Client: How can a nanobody grip a mostly helical site where oily side chains lie among charged and polar ones? The target is the type IV secretion system putative lipoprotein virB7 from Saprospirales.

Target sequence: MKKNILFLSIAALLAACQPREQAAQQQIREEIAALEKQIIEAEDAGKKPDAAVELVEKTLQYAKQYPQDTLTPNLLFKAADVARGAKEYGKAIQLWGQVWRKYETHPQAPMALFLQGFTFDSDLRKASMAKKYYSQFLQKYPNDPLADQVKQLLSVVDENPEDLVKKFETE

Starting nanobody: EVQLVESGGGLVQPGGSLRLSCVGSGRITLLYERGWYRQAPGQEPEFLARIATSGSTYYADSVKGRFTISRDLAKSTVYLQMDYLKPEDTAVYYCNAENPRRGLDAWGQGTQVTVSS

Here is the predicted structure of the unmutated complex.
Amino acid sequence: MKKNILFLSIAALLAACQPREQAAQQQIREEIAALEKQIIEAEDAGKKPDAAVELVEKTLQYAKQYPQDTLTPNLLFKAADVARGAKEYGKAIQLWGQVWRKYETHPQAPMALFLQGFTFDSDLRKASMAKKYYSQFLQKYPNDPLADQVKQLLSVVDENPEDLVKKFETE
Amino acid sequence: EVQLVESGGGLVQPGGSLRLSCVGSGRITLLYERGWYRQAPGQEPEFLARIATSGSTYYADSVKGRFTISRDLAKSTVYLQMDYLKPEDTAVYYCNAENPRRGLDAWGQGTQVTVSS
């Protein structure tokens, strides 16, 4: 009798906690999805700067609360892309950094590391930082399908567009 | 210079499907964002779809839900899967590769898509 009552009490407590936690987690995901929809419909995260900021903040919250959720690295990756589109380049670089450092084997991890370097290269025009991240990609992910292309980018990161055109005309 | 070659166009009945391919001959495909446009005679090019370097996809409202852009980075190839085709989709389809920051812009020669019963 007492053992059965105790077992039922423990099971009831666990059941009540699980639906509440699952509902809170789902609510954050739904809020993130709604913000993504606003940004996609505007076709430019820079036209929705408040939505972009809120998306990044909620995604960071989600990653802190649910670091083991299988969606978390993908949500971080997407938030970084939103931040880049809103010209929040430092934030984008920070978020992609979390993807490959915390989720090293996730399919998007190599692309996240590359995109840190590419943002320095393309958006910030900081060749020395771009070289650092491209080199780190080649060390960390030498067998990734992108490695040959990153190697080529590393060799030309300092060159102006005219020199790039000449180099690619013969090959 | 990046050269782009489209393929996969042709004649298809309304409601049918086609898959277009765009092979890039340059060495650095990560340097470019890739996209698809179409142009009917006497009209301006219409944007259809774009895939950012990150892999994020964007679609024009006219094709959203029917067309899907994808890529194979190792093959320097971008695809446009076109489903539920309508006669209004009849056009020459072009792929492009661009990086405005580096002043890079390349277009394919186009492939004809004709949707007719």

Consultant: It has to cover nonpolar surface while giving buried polar groups partners to replace water. All structures and outcomes here are computed, so experiments might show something different. Numbering runs sequentially along each chain.

Initially, binder CDR1 lies against target F114, L146, Q149 and L153. CDR2 meets target F114, L115, F118 and D81, while CDR3 reaches target D121, S122 and R125.

Client: With T29H in the binder, would the complex be more or less stable?

Consultant: About equally stable, by prediction. Histidine only grazes target Q149, where this CDR1 threonine makes a hydrogen bond, so that bond seems dispensable. The starting design remains the current lead.

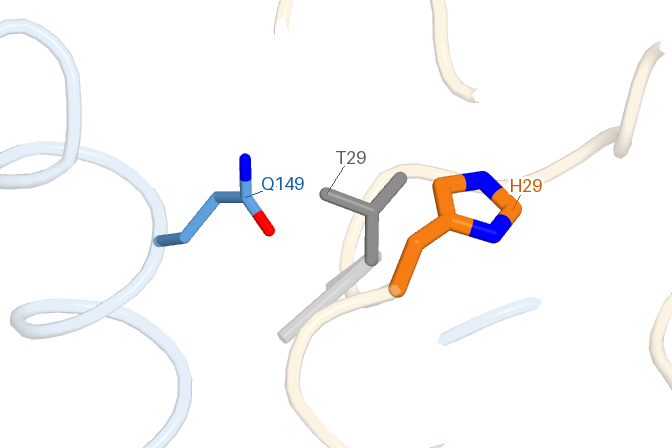
T29H beside target Q149, with the old side chain gray, the new one orange and target residues blue. These views use one predicted model apiece and draw its polar contacts as dashes; a bond that most other predictions lack is treated as absent in the text.

Client: Does T53L/S54Y/R102T make the binder stickier?

Consultant: No, it is predicted to be less sticky. In the current lead, T53 rests on target F114, L115 and F118, S54 hydrogen-bonds to target D81, and R102 pairs with target D121. The mutant has no reliable pose to show which change hurts.

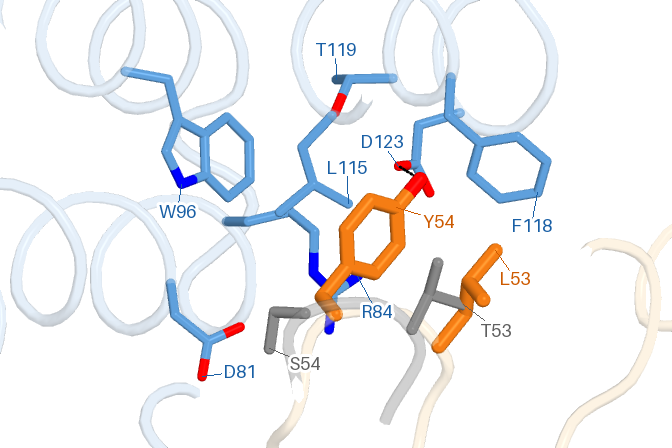
T53L/S54Y near target D81, L115 and F118.

Client: Does S54N/N99L make the association less stable?

Consultant: Yes, far less stable in the model. Binder S54 contacts target F77 and D81, whereas N99 merely brushes target F118 and S122. That casts suspicion on S54N, but the new contacts are uncertain.

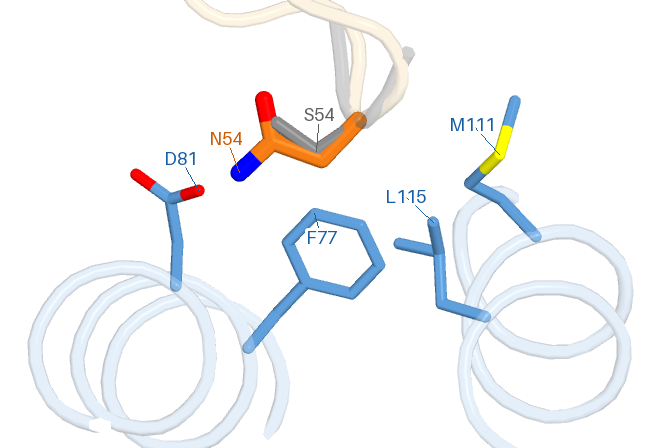
S54N near target F77 and D81.

Client: Would I28Q/S54L/N99A give a more or less stable complex?

Consultant: Less stable, as computed, with no dependable pose. Leucine cannot reproduce serine's bond to target D81, and glutamine adds polarity where isoleucine meets target Q152, L153 and F168. Any of the three mutations could contribute.

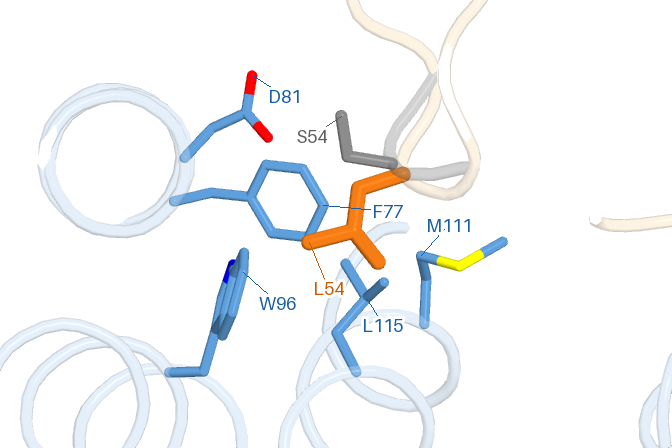
S54L laid onto the earlier pose, near target F77, D81 and L115.

Client: Does L30S make it stickier?

Consultant: No, about equally sticky in the prediction. Serine gives up leucine's packing against target F114 and L146 but hydrogen-bonds to Q149. The binder shifts, bringing its L31 onto target F114 and its R27 into a salt bridge with target D148, which may compensate. Leucine stays.

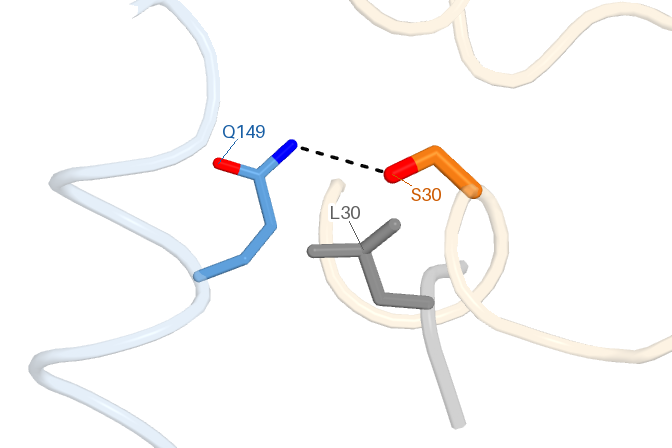
L30S beside target Q149, with the old binder laid onto the new pose.

Client: Does S54N/S56K destabilize the association?

Consultant: Yes, predicted stability falls sharply. Both serines hydrogen-bond to target D81, and longer replacements may fit poorly despite lysine's complementary charge. Where they settle is unclear.

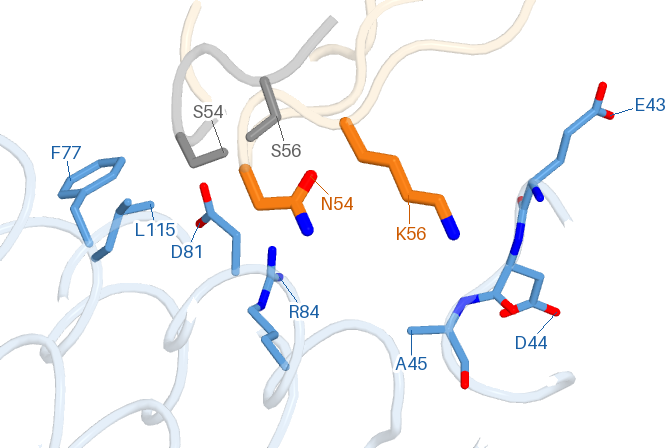
S54N/S56K around target F77, D81 and R84.

Client: If R101S goes in, is the complex more or less stable?

Consultant: More stable, by prediction, and this becomes the current lead. The CDR3 arginine leans on target S122 close to the positive R125. Serine hydrogen-bonds to that same S122 and probably relieves charge repulsion.

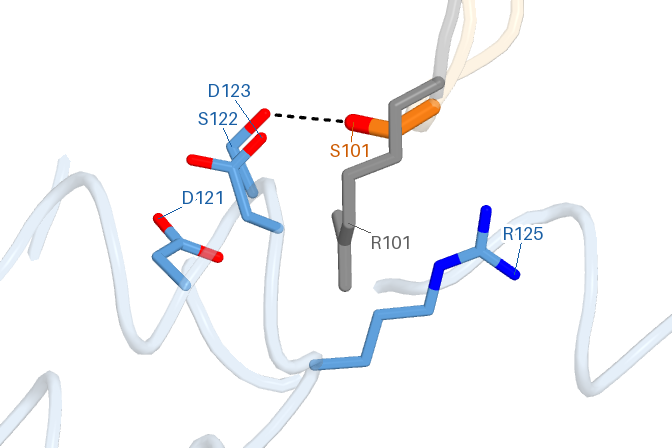
R101S near target S122, D123 and R125.

Client: Does adding G103A make it stickier?

Consultant: No, modelled binding is about the same. Glycine just skims target P161 and alanine finds no lasting contact, so glycine stays.

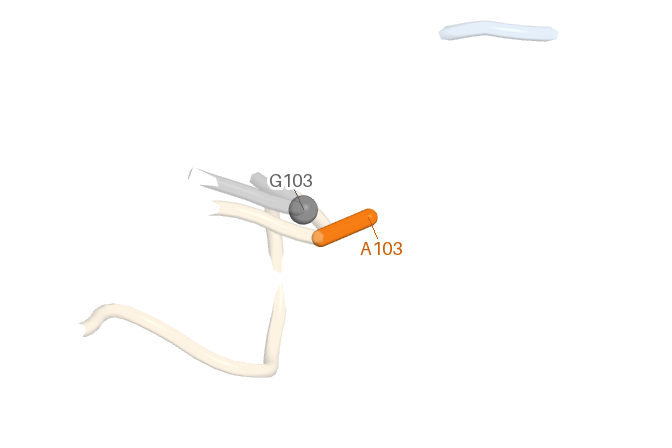
G103A, with no target residue close enough to draw.

Client: Does L30H/R102S make the association less stable?

Consultant: Yes, much less stable, as computed. It replaces the leucine against target F114, L146 and Q149, and the arginine bonded to target D121 and the backbone of V156 and E159. Without a trustworthy pose, the cause remains open.

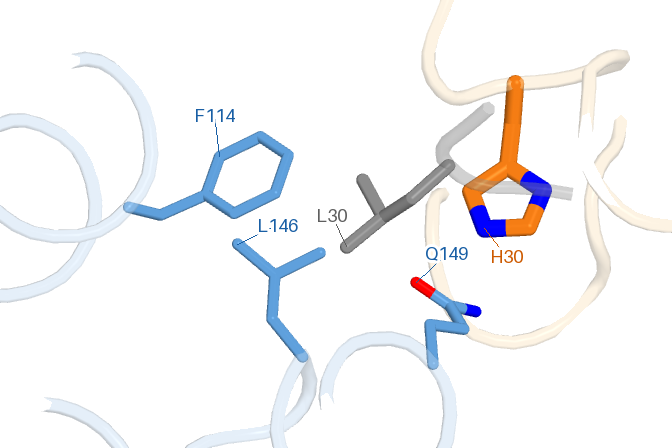
L30H near target F114, L146 and Q149.

Client: Would S54R alone leave the complex more or less stable?

Consultant: Far less stable in the prediction. Serine bonds to target D81 and sits against L115. Arginine could in principle pair with an aspartate, but no convincing pose emerges, suggesting that fit matters more here than opposite charge.

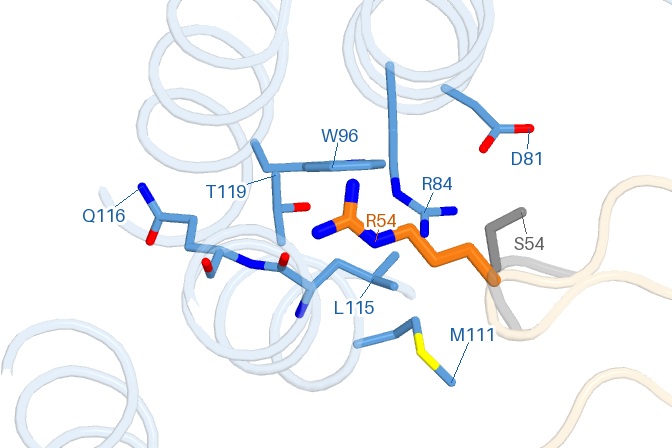
S54R laid onto the earlier pose, near target D81, R84 and L115.

Client: Is the binder stickier with S56Y/N99F?

Consultant: No, it is expected to be less sticky. Tyrosine rests against target D81 without serine's hydrogen bond, while phenylalanine presses closer to target S122. In CDR1, I28 loses its packing on target Q152 and L153, and T29 its bond to target Q149. The added bulk may unsettle that loop.

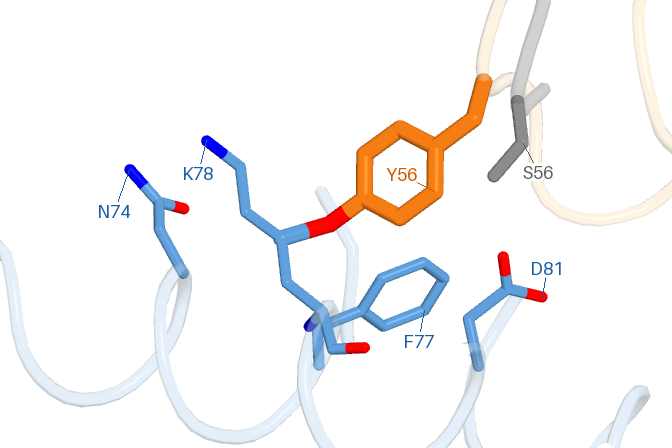
S56Y near target F77, K78 and D81.

Client: Does T57I/P100G/S101R weaken the association?

Consultant: Yes, the modelled association is less stable. The restored arginine trades serine's bond to target S122 for a salt bridge with D123, but the pose shifts and binder T29 loses its bond to target Q149. Binder positions 57 and 100 have no steady contact before or after, though glycine might loosen CDR3.

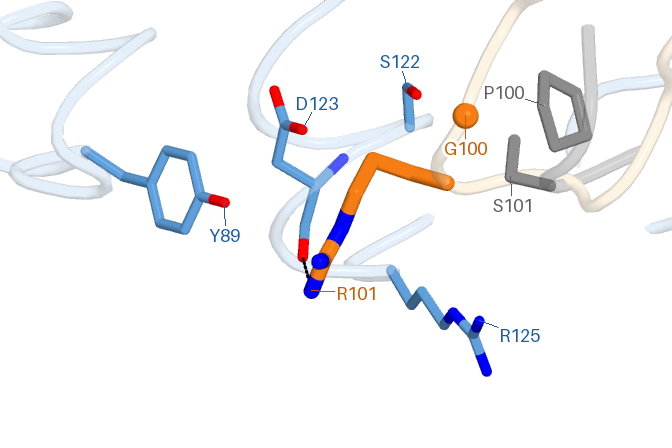
P100G/S101R near target S122, D123 and R125.

Client: With L30E, is the complex more or less stable?

Consultant: Less stable, by prediction. Glutamate leaves leucine's place against target F114, L146 and Q149 and only brushes V156. Since serine is tolerated in the starting design, the likely problem is charge beside a nonpolar patch.

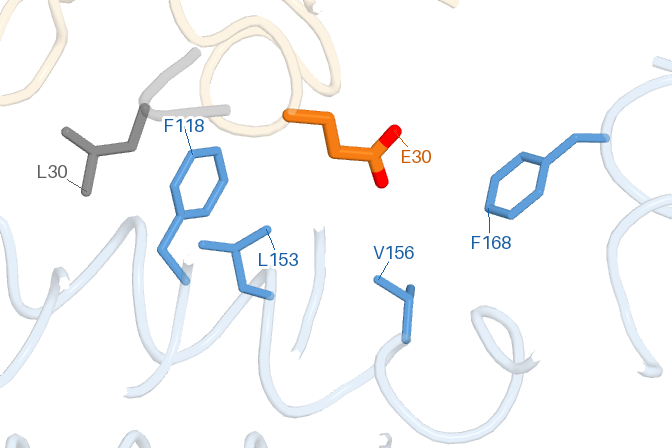
L30E near target L153 and V156, with the old binder laid onto the new pose.

Client: Does I28L/L31M/T53I make the binder stickier?

Consultant: Yes, far stickier in the model, making this the current lead. Where L31 contacts only target L153, flexible methionine also reaches target F118, D121 and S122. Isoleucine keeps threonine's contacts with target F114, L115 and F118, and plausibly suits that oily surface better. L28 has only glancing contacts, losing I28's hold on target Q152. No single mutation can take the credit.

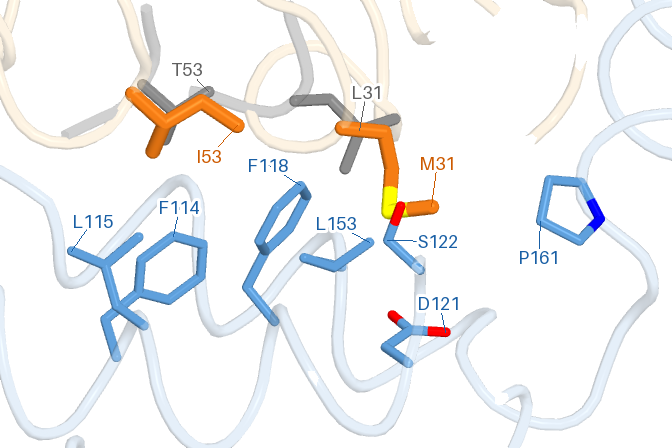
L31M/T53I near target F114, F118, S122 and L153.

Client: Does L30S/Y59G/S101H make the association less stable?

Consultant: Yes, the predicted loss is large. S30 holds target Q149 but abandons F114, L146 and V150, and binder M31 loses target D121 and S122. H101 keeps a bond to target D123, and G59, like tyrosine, hardly meets target E43. Lost packing may matter more in this combination than with L30S alone.

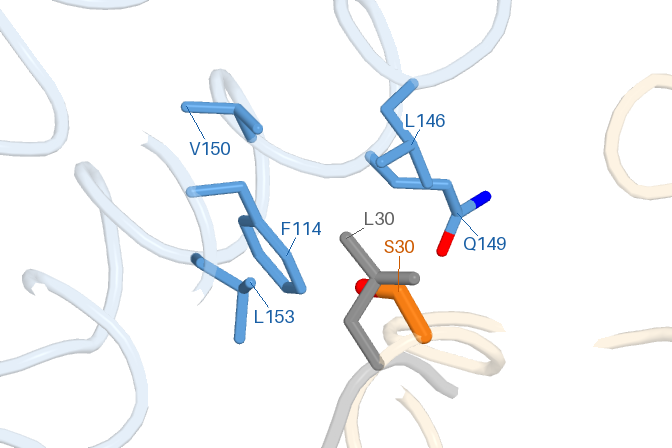
L30S near target F114, L146, Q149 and V150.

Client: Would L28T/D105E make the complex more or less stable?

Consultant: More stable, as computed, so both join the current lead. Threonine settles against target L153, which leucine only skims, and binder R27 gains a backbone-to-backbone hydrogen bond with that residue. Neither acid at binder position 105 makes steady contact, so L28T is the likelier cause, though it is not isolated.

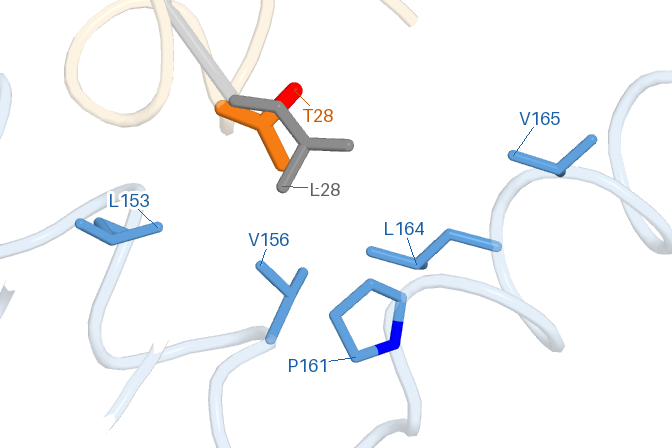
L28T near target L153, V156 and P161.

Client: Does S54A/S56H/R102Y make it stickier?

Consultant: No, less sticky by prediction. Tyrosine removes arginine's charge beside target R125 and bonds to D121, while histidine preserves a bond to target D81. However, alanine loses serine's bond to that aspartate, binder I53 slips off target F114, and binder R50 releases target E43. These losses may outweigh the gains.

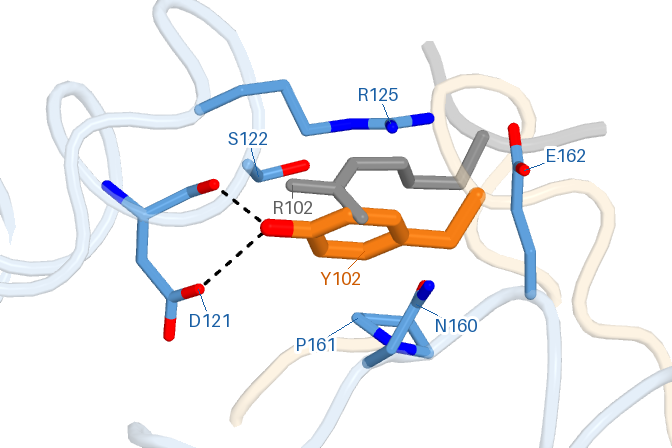
R102Y near target D121, S122, R125 and P161.

Client: Which design comes out best overall?

Consultant: The one carrying I28T/L31M/T53I/R101S/D105E relative to the start. It is predicted to bind far better, with a confidently modelled interface.

Final sequence: EVQLVESGGGLVQPGGSLRLSCVGSGRTTLMYERGWYRQAPGQEPEFLARIAISGSTYYADSVKGRFTISRDLAKSTVYLQMDYLKPEDTAVYYCNAENPSRGLEAWGQGTQVTVSS

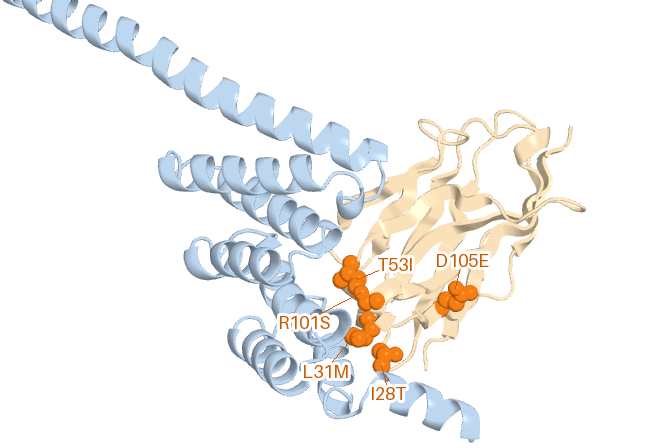
The final complex, with the target pale blue, the binder pale orange and side chains that differ from the start as orange spheres.

Client: What does this target want from a binder?

Consultant: The predictions favor a nonpolar center, with binder L30, M31 and I53 covering target F114, L115, F118, L146 and L153, and T28 alongside. Around it they favor small hydrogen-bonding side chains: binder S54 and S56 at target D81, and binder S101 at target D123. Binder R102 holds the backbone of target D121 and S122, though its own contribution is never isolated.

They argue against glutamate at binder position 30, arginine at 101 near target R125, and especially replacing binder S54. Every design that changes that serine is predicted to bind worse, although only S54R tests it alone.